# Shaping a minibinder against the ribonuclease P protein

Our target was the ribonuclease P protein component from Bacteria candidate phyla.

Target sequence: MIAKKHRFYGQGGIRYINRKGSTVRGSLFTVRYVPNKRPASYRAAVVVSKKVTKSAPKRNRIRRRLYELMRTEMGARVLGYDIVIIVFSDKLATMPPQELKAHLSEVLAQVGATS

Starting binder: QEEEEELERIREEFDFTAFDENGKEIAQFEGGTLTVPDPESAYFVAFILSFLRELLEEEEEEQ

Co-folded model of the target and the binder:
Amino acid sequence: MIAKKHRFYGQGGIRYINRKGSTVRGSLFTVRYVPNKRPASYRAAVVVSKKVTKSAPKRNRIRRRLYELMRTEMGARVLGYDIVIIVFSDKLATMPPQELKAHLSEVLAQVGATS
Amino acid sequence: QEEEEELERIREEFDFTAFDENGKEIAQFEGGTLTVPDPESAYFVAFILSFLRELLEEEEEEQ
Repeated sequence: MIAKKHRFYGQGGIRYINRKGSTVRGSLFTVRYVPNKRPASYRAAVVVSKKVTKSAPKRNRIRRRLYELMRTEMGARVLGYDIVIIVFSDKLATMPPQELKAHLSEVLAQVGATS
Repeated sequence: QEEEEELERIREEFDFTAFDENGKEIAQFEGGTLTVPDPESAYFVAFILSFLRELLEEEEEEQ
């Protein structure tokens, strides 16, 4: 049983909690998502921490590889959602394409999964 | 004003690109400036920034 807190504001606090959304953890990256109001649309962000690699070319390559997968193959899995992909490994820059697809596909298959 | 300081901290720690289902980039880094081209994109950018702020706080604690 959780006690009600005095910091809990009505709409503002509840929306903040709801806007944390849902999280799907993969071995190399994590996806957070929330429903949007556009069932035929999505928006996505690819975030790479500079702690993952100091090499800007590597970070750009990671973002480009994930951008292309979303654009060409995986975006249909997340229609109706806004998603943020957080990268925790620089292996995504050089991983064989088949492995990259498999990791991303596994995580995105869980977006919007049942309650 | 406080949002600009938080944005600068996020830029110092993260690189990000945001795009829509048509492949259009809807948030960009150039010279430390974040551009949001239309009001509908602003909601998504706010979601990104809110999440990154939480990540900075939570990951430091777990370290």

Every structure and every change in binding you will meet here was computed, not measured.

## 1. Two helix glutamates

We began with Glu13→Ala/Glu54→Gln. Glu13 made a backbone hydrogen bond with the target's Lys50, and Glu54 a salt bridge with its Arg32. The predicted hold on the target was neither tighter nor looser, so the starting binder remained our working design.

Alanine kept the backbone bond, while Gln54 only grazed Arg32. That salt bridge looked dispensable, though a new one from binder Asp15 to Lys50 may have compensated.

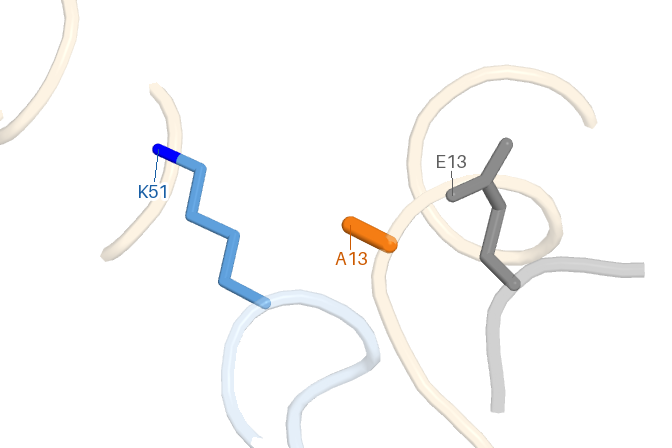
Glu13→Ala beside target Lys51, with the old side chain gray, the new one orange and the target blue. These views use one predicted model apiece and draw its polar contacts as dashes; some don't hold up in repeat predictions, and the text doesn't count them.

## 2. A loop and the second helix

Next came Gly23→Phe/Phe44→Tyr/Leu55→Met. Gly23's backbone bonded to target Tyr67, Phe44 lay against target Arg43, Ala44, Ala45, Asp82 and Ile83, and Leu55 met Ile86. As a result of these replacements, predicted affinity decreased.

Phe23 exchanged the backbone bond for packing, and Met55 still met Ile86. Tyr44 hydrogen-bonded to the target's backbone, but burying a hydroxyl may have cost more than it returned.

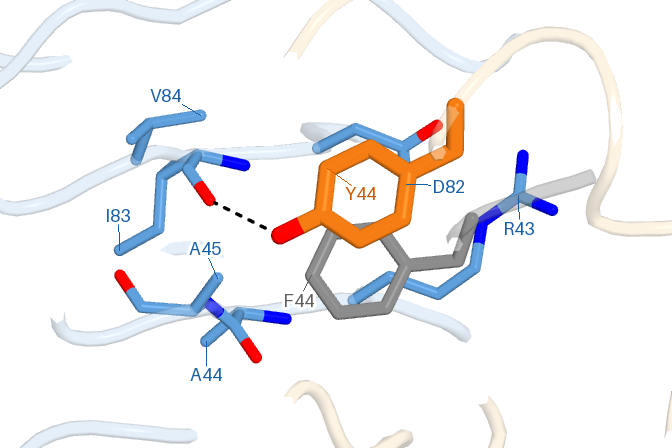
Phe44→Tyr among target Arg43, Ala44, Ala45, Asp82 and Ile83.

## 3. Around the loops

Now consider Glu21→Ser/Pro37→Tyr/Ala42→Glu. Only Glu21 had steady contacts, with target Ser41 and Tyr42. Predicted binding improved, and this became the working design.

Ser21 kept both bonds to Tyr42's backbone, and the other two replacements found no steady partner. Elsewhere, binder Thr35, Ser41 and Tyr43 reached target Lys5, Arg43 and Ile17, respectively, so the benefit may have been indirect.

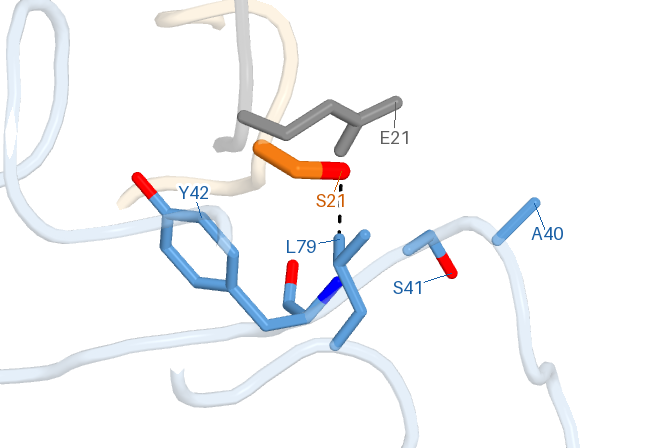
Glu21→Ser beside target Ala40, Ser41 and Tyr42.

## 4. Three rings and a leucine

In Phe14→Leu/Leu34→Met/Tyr43→Lys/Phe44→Ile, the outgoing Phe14 touched target Val47 and Ser49, Leu34 grazed Lys5 and His6, Tyr43 met Ile17, and Phe44 filled its broad site. If this variant were made, the prediction said, binding would probably be severely compromised.

Leu14 kept its partners and Met34 gained some, but Lys43 lost contact and Ile44 retained only Arg43 and Asp82. Losing aromatic packing at those two positions was a likely cause.

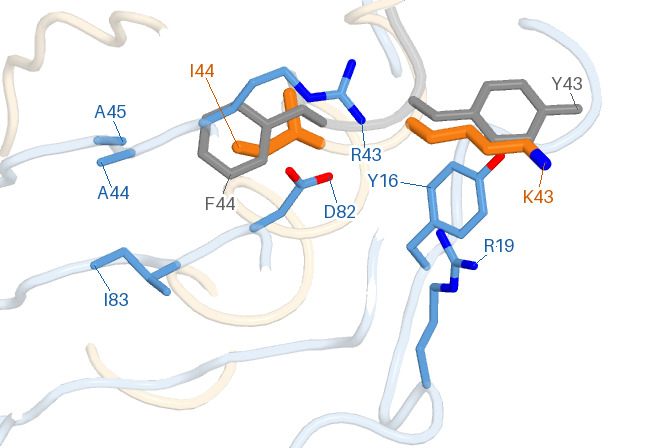
Phe44→Ile/Tyr43→Lys near target Tyr16, Arg19, Arg43 and Asp82.

## 5. The start of the second helix

We moved to Ser41→Asp/Phe44→Ala. Binder Ser41 hydrogen-bonded to target Arg43, which Phe44's ring also touched. The modelled hold became looser.

Asp41 formed a salt bridge with that arginine, but Ala44 lost every other partner. The charge pair apparently could not pay for the vacated space.

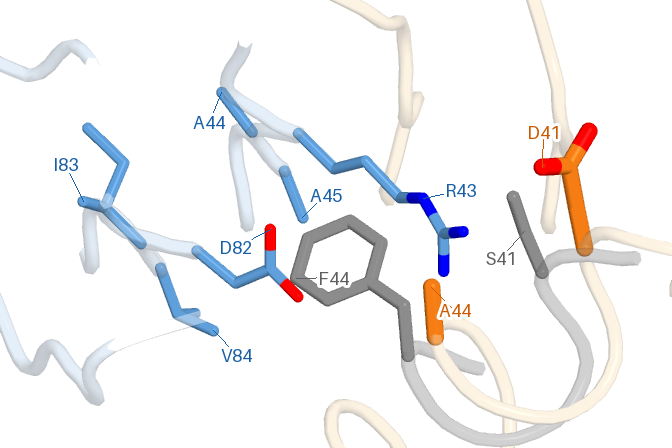
Phe44→Ala/Ser41→Asp near target Arg43, Ala45, Ile83 and Val84.

## 6. In and around the first strand

Then came Arg11→Ile/Asp15→Gln/Phe16→Tyr/Glu42→Lys. Arg11's backbone bonded to target Lys50, Asp15 bridged to Arg59 and Arg63, Phe16 rested on Val47, and Glu42 had no steady partner. Predicted affinity fell sharply.

The variant could not be placed reliably, so we had no contacts to read. Removing an acid from two arginines and bringing a hydroxyl to a nonpolar spot were both plausible causes.

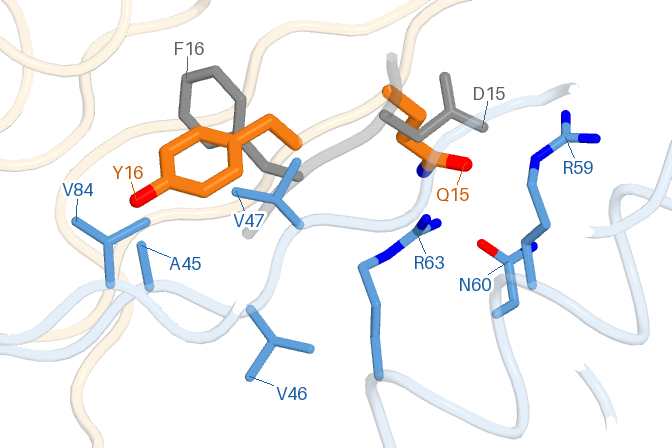
Asp15→Gln/Phe16→Tyr, laid onto the earlier design's pose, near target Val47, Arg59 and Arg63.

## 7. Rearranging the acids

Take Asp15→Glu/Glu25→Ile/Tyr43→Asp/Glu59→Met. Asp15 paired with the two target arginines, Glu25 lacked a steady contact, Tyr43 touched Ile17, and Glu59 bridged to Lys51. Binding improved in the prediction, giving us a new working design.

Glu15 kept both bridges and also leaned on Lys50. Ile25 reached Tyr67, and Met59 lay against Lys51. Asp43 bridged to target Arg19 and Arg43, despite the like charge of nearby Asp82. Charge matching and extra packing may both have helped.

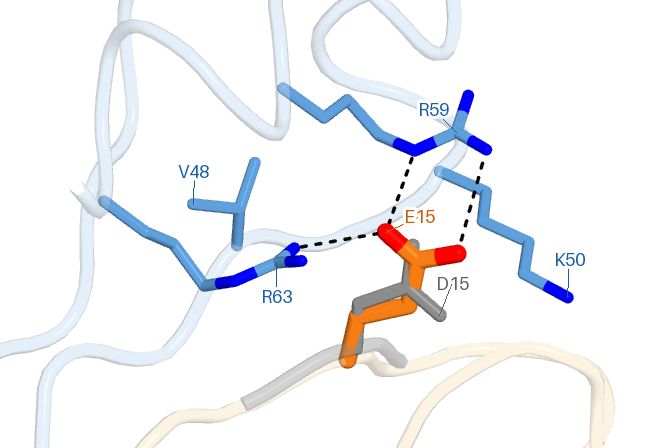
Asp15→Glu with target Val48, Lys50, Arg59 and Arg63.

## 8. Neighboring phenylalanines

Phe47→Trp/Phe51→Ile changed adjacent turns of the second helix. Both rings touched target Arg32 and Val84, with Phe47 also on Val34 and Phe51 on Ile86. The pair was expected to improve binding, and we carried it forward as the working design.

Trp47 spread onto Arg19, Tyr33 and Asp82, while Ile51 gave up Ile86. Binder Ala46 gained a backbone bond with target Ile17, though Asp43 lost its bridge to Arg19. Perhaps the smaller residue made room for the larger ring.

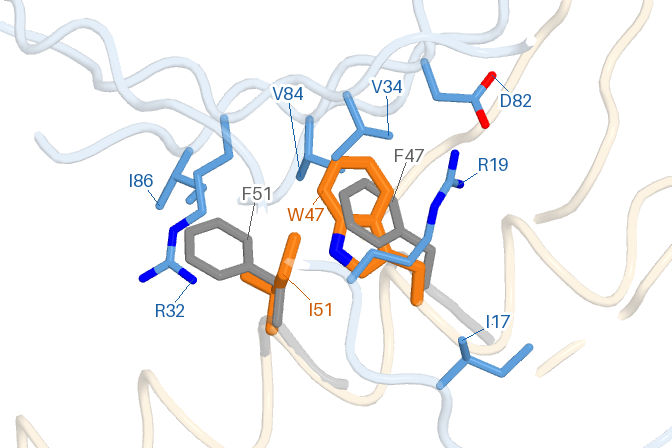
Phe47→Trp/Phe51→Ile against target Arg19, Arg32, Val34, Val84 and Ile86.

## 9. Two strand positions

For Phe16→Met/Glu30→Gln, recall that Phe16 rested on target Val47; Glu30 formed a salt bridge with Arg63. The computed hold was neither tighter nor looser, and neither replacement was kept.

Met16 touched Val47 and Ala45, and Gln30 hydrogen-bonded to Arg63. Each seemed an adequate stand-in.

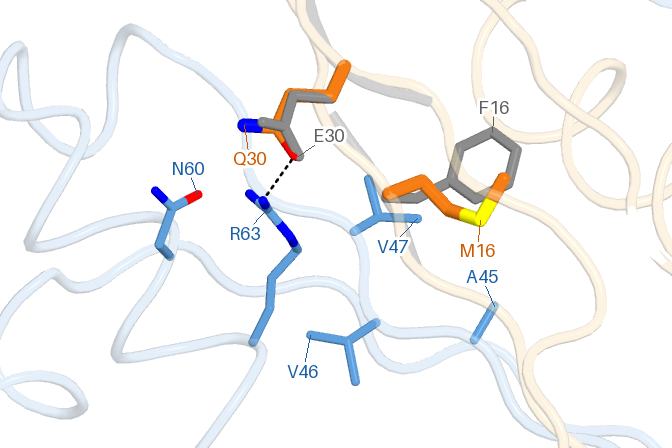
Phe16→Met/Glu30→Gln near target Ala45, Val47 and Arg63.

## 10. Two isoleucines

In Val36→Ile/Leu55→Ile, the valine had only brushed target Lys4, Lys5 and His6, while the leucine touched Ile86. Predicted affinity held, and the working design stood.

Ile36 reached Phe8 and Ile55 stayed on Ile86. Such conservative swaps probably altered the packing too little to matter.

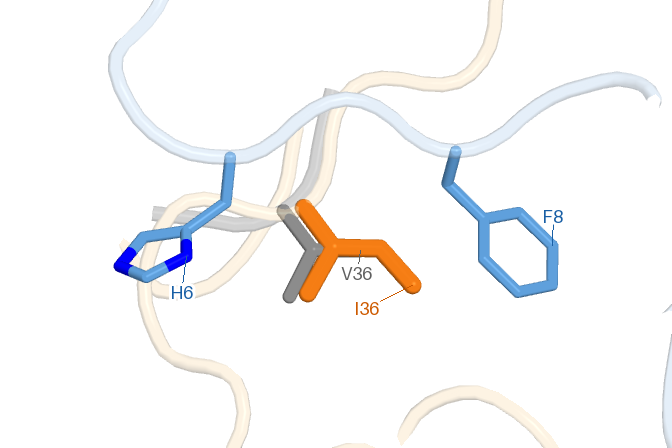
Val36→Ile near target His6 and Phe8.

## 11. The second and third strands

Glu30→Gln/Val36→Ile revisited the bridge to target Arg63 and the glancing contact with Lys4 through His6. Modelled binding remained comparable, so we kept neither.

Gln30 again hydrogen-bonded to Arg63, but this time Ile36 had no steady partner, suggesting that its contact with Phe8 had been marginal.

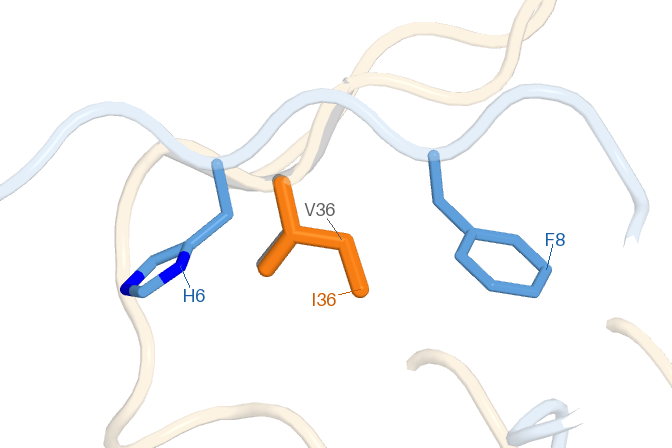
Val36→Ile in this pairing, with target His6 and Phe8.

## 12. Revisiting three positions

Next was Ser21→Glu/Val36→Ile/Ile51→Phe. Ser21 held target Ser41 and Tyr42, Val36 skimmed Lys4 through His6, and Ile51 met Arg32 and Val84. Going by the prediction, this variant would probably have compromised binding.

Yet Glu21 added a bond to Ser41, Ile36 touched His6, and Phe51 regained Ile86. Elsewhere, binder Glu12 and Ser41 lost hydrogen bonds. Since Ile36 had been tolerated twice, suspicion fell on the two reversions, possibly through Phe51 crowding Trp47.

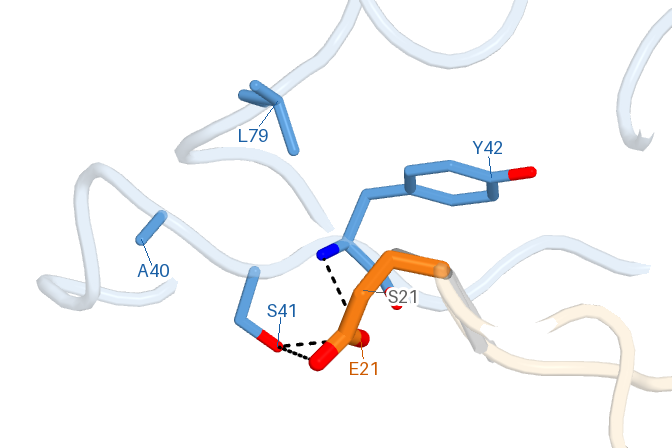
Ser21→Glu beside target Ala40, Ser41 and Tyr42.

## 13. Charges at the rim

With Gln28→Arg/Thr33→Glu, the outgoing residues merely grazed target Arg63 and Arg7, respectively. The predicted hold was essentially unchanged, and the working design stayed.

Arg28 found no steady partner and Glu33 still only grazed Arg7. Both charges were probably too peripheral to count.

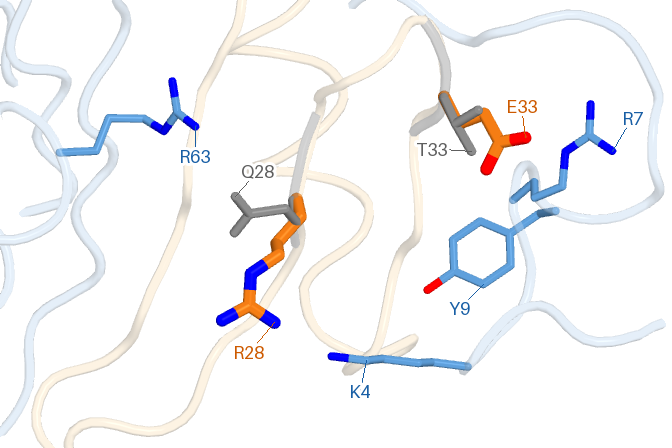
Thr33→Glu/Gln28→Arg near target Lys4, Arg7, Tyr9 and Arg63.

## 14. Polar substitutes

Then we had Arg11→Lys/Glu15→Asn/Leu34→Lys. Arg11 now lay on target Tyr9, Glu15 bridged to Arg59 and Arg63, and Leu34 touched Phe8. With these replacements, computed affinity decreased.

Asn15 kept its backbone bond to Val48 and hydrogen-bonded to Arg59, but both salt bridges were gone, and neither lysine preserved the old packing. This fitted a preference for an acid at 15, without isolating it.

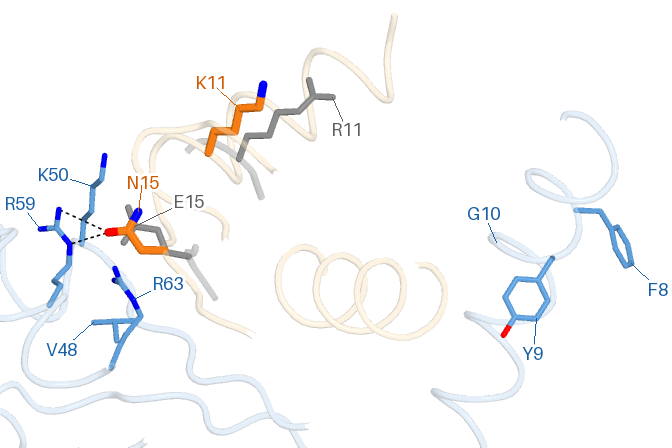
Glu15→Asn/Arg11→Lys near target Tyr9, Lys50, Arg59 and Arg63.

## 15. Larger side chains

Consider Phe14→Trp/Phe19→Tyr/Gly32→Asn/Ala46→Lys. Phe14 touched target Ser49, and Phe19 nestled among Tyr42, Ala44, Tyr67 and Met70. Gly32 had no steady contact, while Ala46 lay along Arg15 through Ile17. Predicted binding deteriorated.

Trp14 gained contacts and Asn32 made none, but Tyr19 packed only on Tyr67, and Lys46 brought positive charge beside target Arg15. Poorer packing and repulsion were both plausible causes.

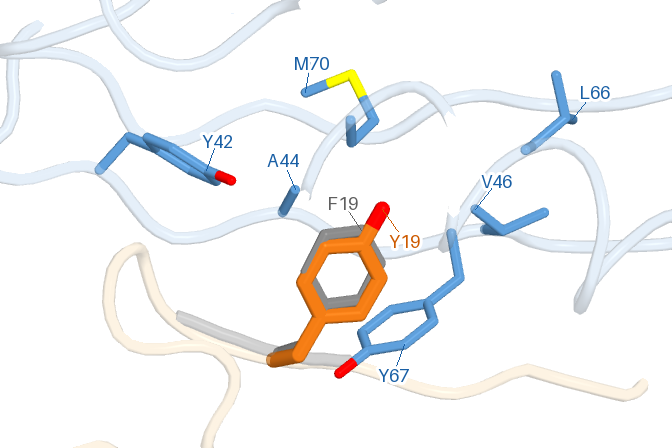
Phe19→Tyr among target Tyr42, Ala44, Tyr67 and Met70.

## 16. Along the binder's sheet

In Arg11→Met/Phe16→Tyr/Thr33→Leu/Val36→Arg, the old Arg11 and Phe16 rested on target Tyr9 and Val47, while Thr33 and Val36 skimmed the target's N-terminal stretch. Were this variant made, binding would be expected to suffer badly.

The binder shifted on the target. Tyr16 moved from Val47 to Ala45, Leu33 grazed Tyr9, and Met11 and Arg36 had no steady partners. Both variants carrying Tyr16 had fared very poorly, hinting at an unwelcome hydroxyl, although both also replaced Arg11.

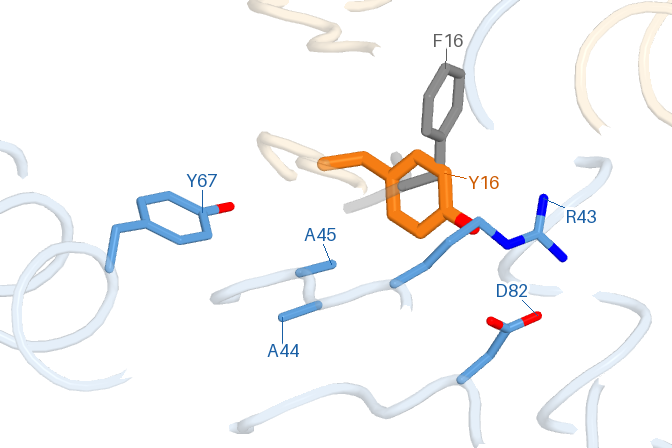
Phe16→Tyr, with the old binder laid onto the new pose, near target Arg43, Ala44 and Ala45.

## 17. Two acids and an alanine

For Val36→Ala/Tyr37→Asp/Ala46→Glu, the first two residues had barely reached the region around target Lys4. Ala46 lay along Arg15 through Ile17, bonding to Ile17's backbone. The modelled hold became looser.

Ala36 and Asp37 contributed little. Glu46 gained a salt bridge with Arg15 but lost the backbone bond and Tyr16. Variants with either charge at 46 had now lost ground, so small size may have mattered more.

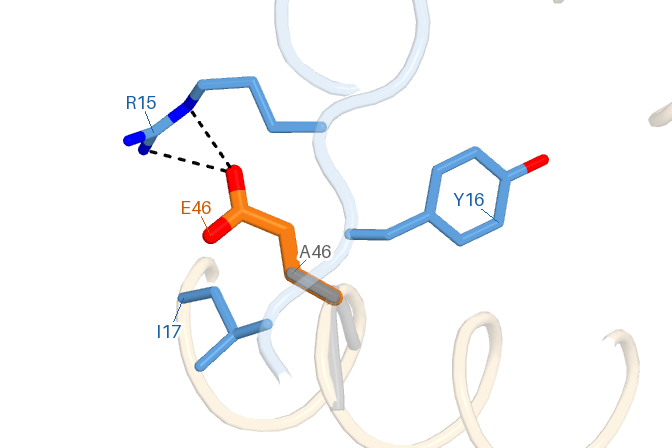
Ala46→Glu beside target Arg15, Tyr16 and Ile17.

## 18. Two loop residues

In Ser21→Tyr/Tyr37→Lys, the serine had held target Ser41 and Tyr42, and the tyrosine had brushed Lys4. Predicted affinity held steady, and neither replacement was kept.

Tyr21 lost the side-chain bond to Tyr42 but preserved the packing and backbone pairing, which apparently sufficed. Lys37 made no steady contact.

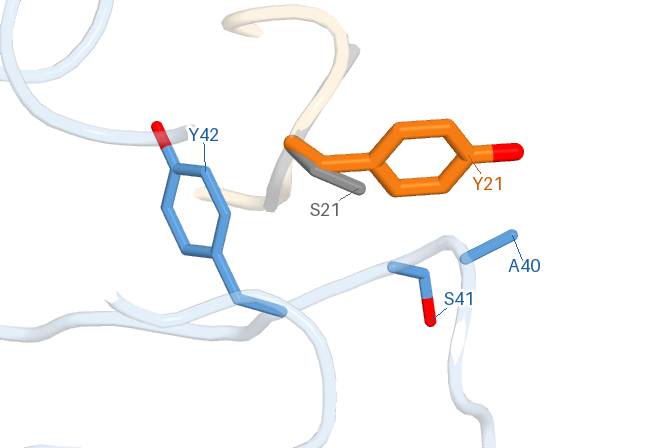
Ser21→Tyr beside target Ala40, Ser41 and Tyr42.

## What this target wants

The best design was variant 8, which carried the replacements from variants 3 and 7 along with its own. It was predicted to bind far better than the start, with a confidently modelled interface.

Final binder: QEEEEELERIREEFEFTAFDSNGKIIAQFEGGTLTVYDPESEDFVAWILSILRELLEEMEEEQ

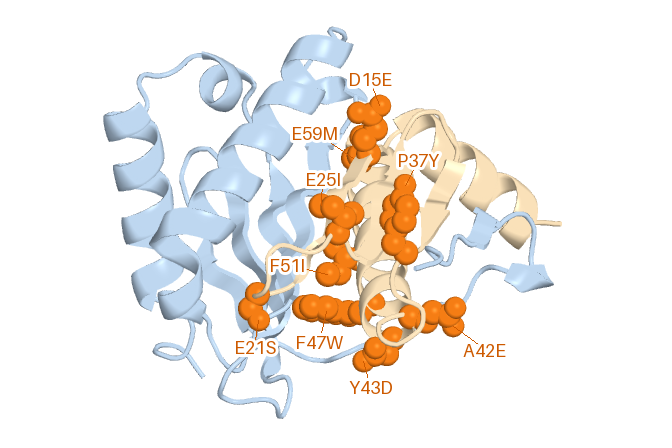
The final complex, with the target pale blue, the binder pale orange and the changed side chains as orange spheres.

So what did the predictions favor? First came a binder strand whose positions 15, 17 and 19 paired with the backbone of target Val48, Val46 and Ala44. It did best with an acid at 15 facing Arg59 and Arg63, a nonpolar phenylalanine or methionine at 16 over Val47, and phenylalanine at 19 against Tyr67 and Met70.

Second came a closely packed binder helix: phenylalanine at 44, alanine at 46 beside target Ile17, and tryptophan at 47 with isoleucine at 51 over Arg32 and Val84. Aspartate at binder position 43 suited the target's Arg43.

The predictions argued against tyrosine at binder positions 16, 19 and 44, shrinking Phe44, neutralizing 15, or placing long charged side chains at 46. Because replacements always came in groups, these remained inferences. Throughout, a new salt bridge or hydrogen bond was no guarantee of better predicted binding.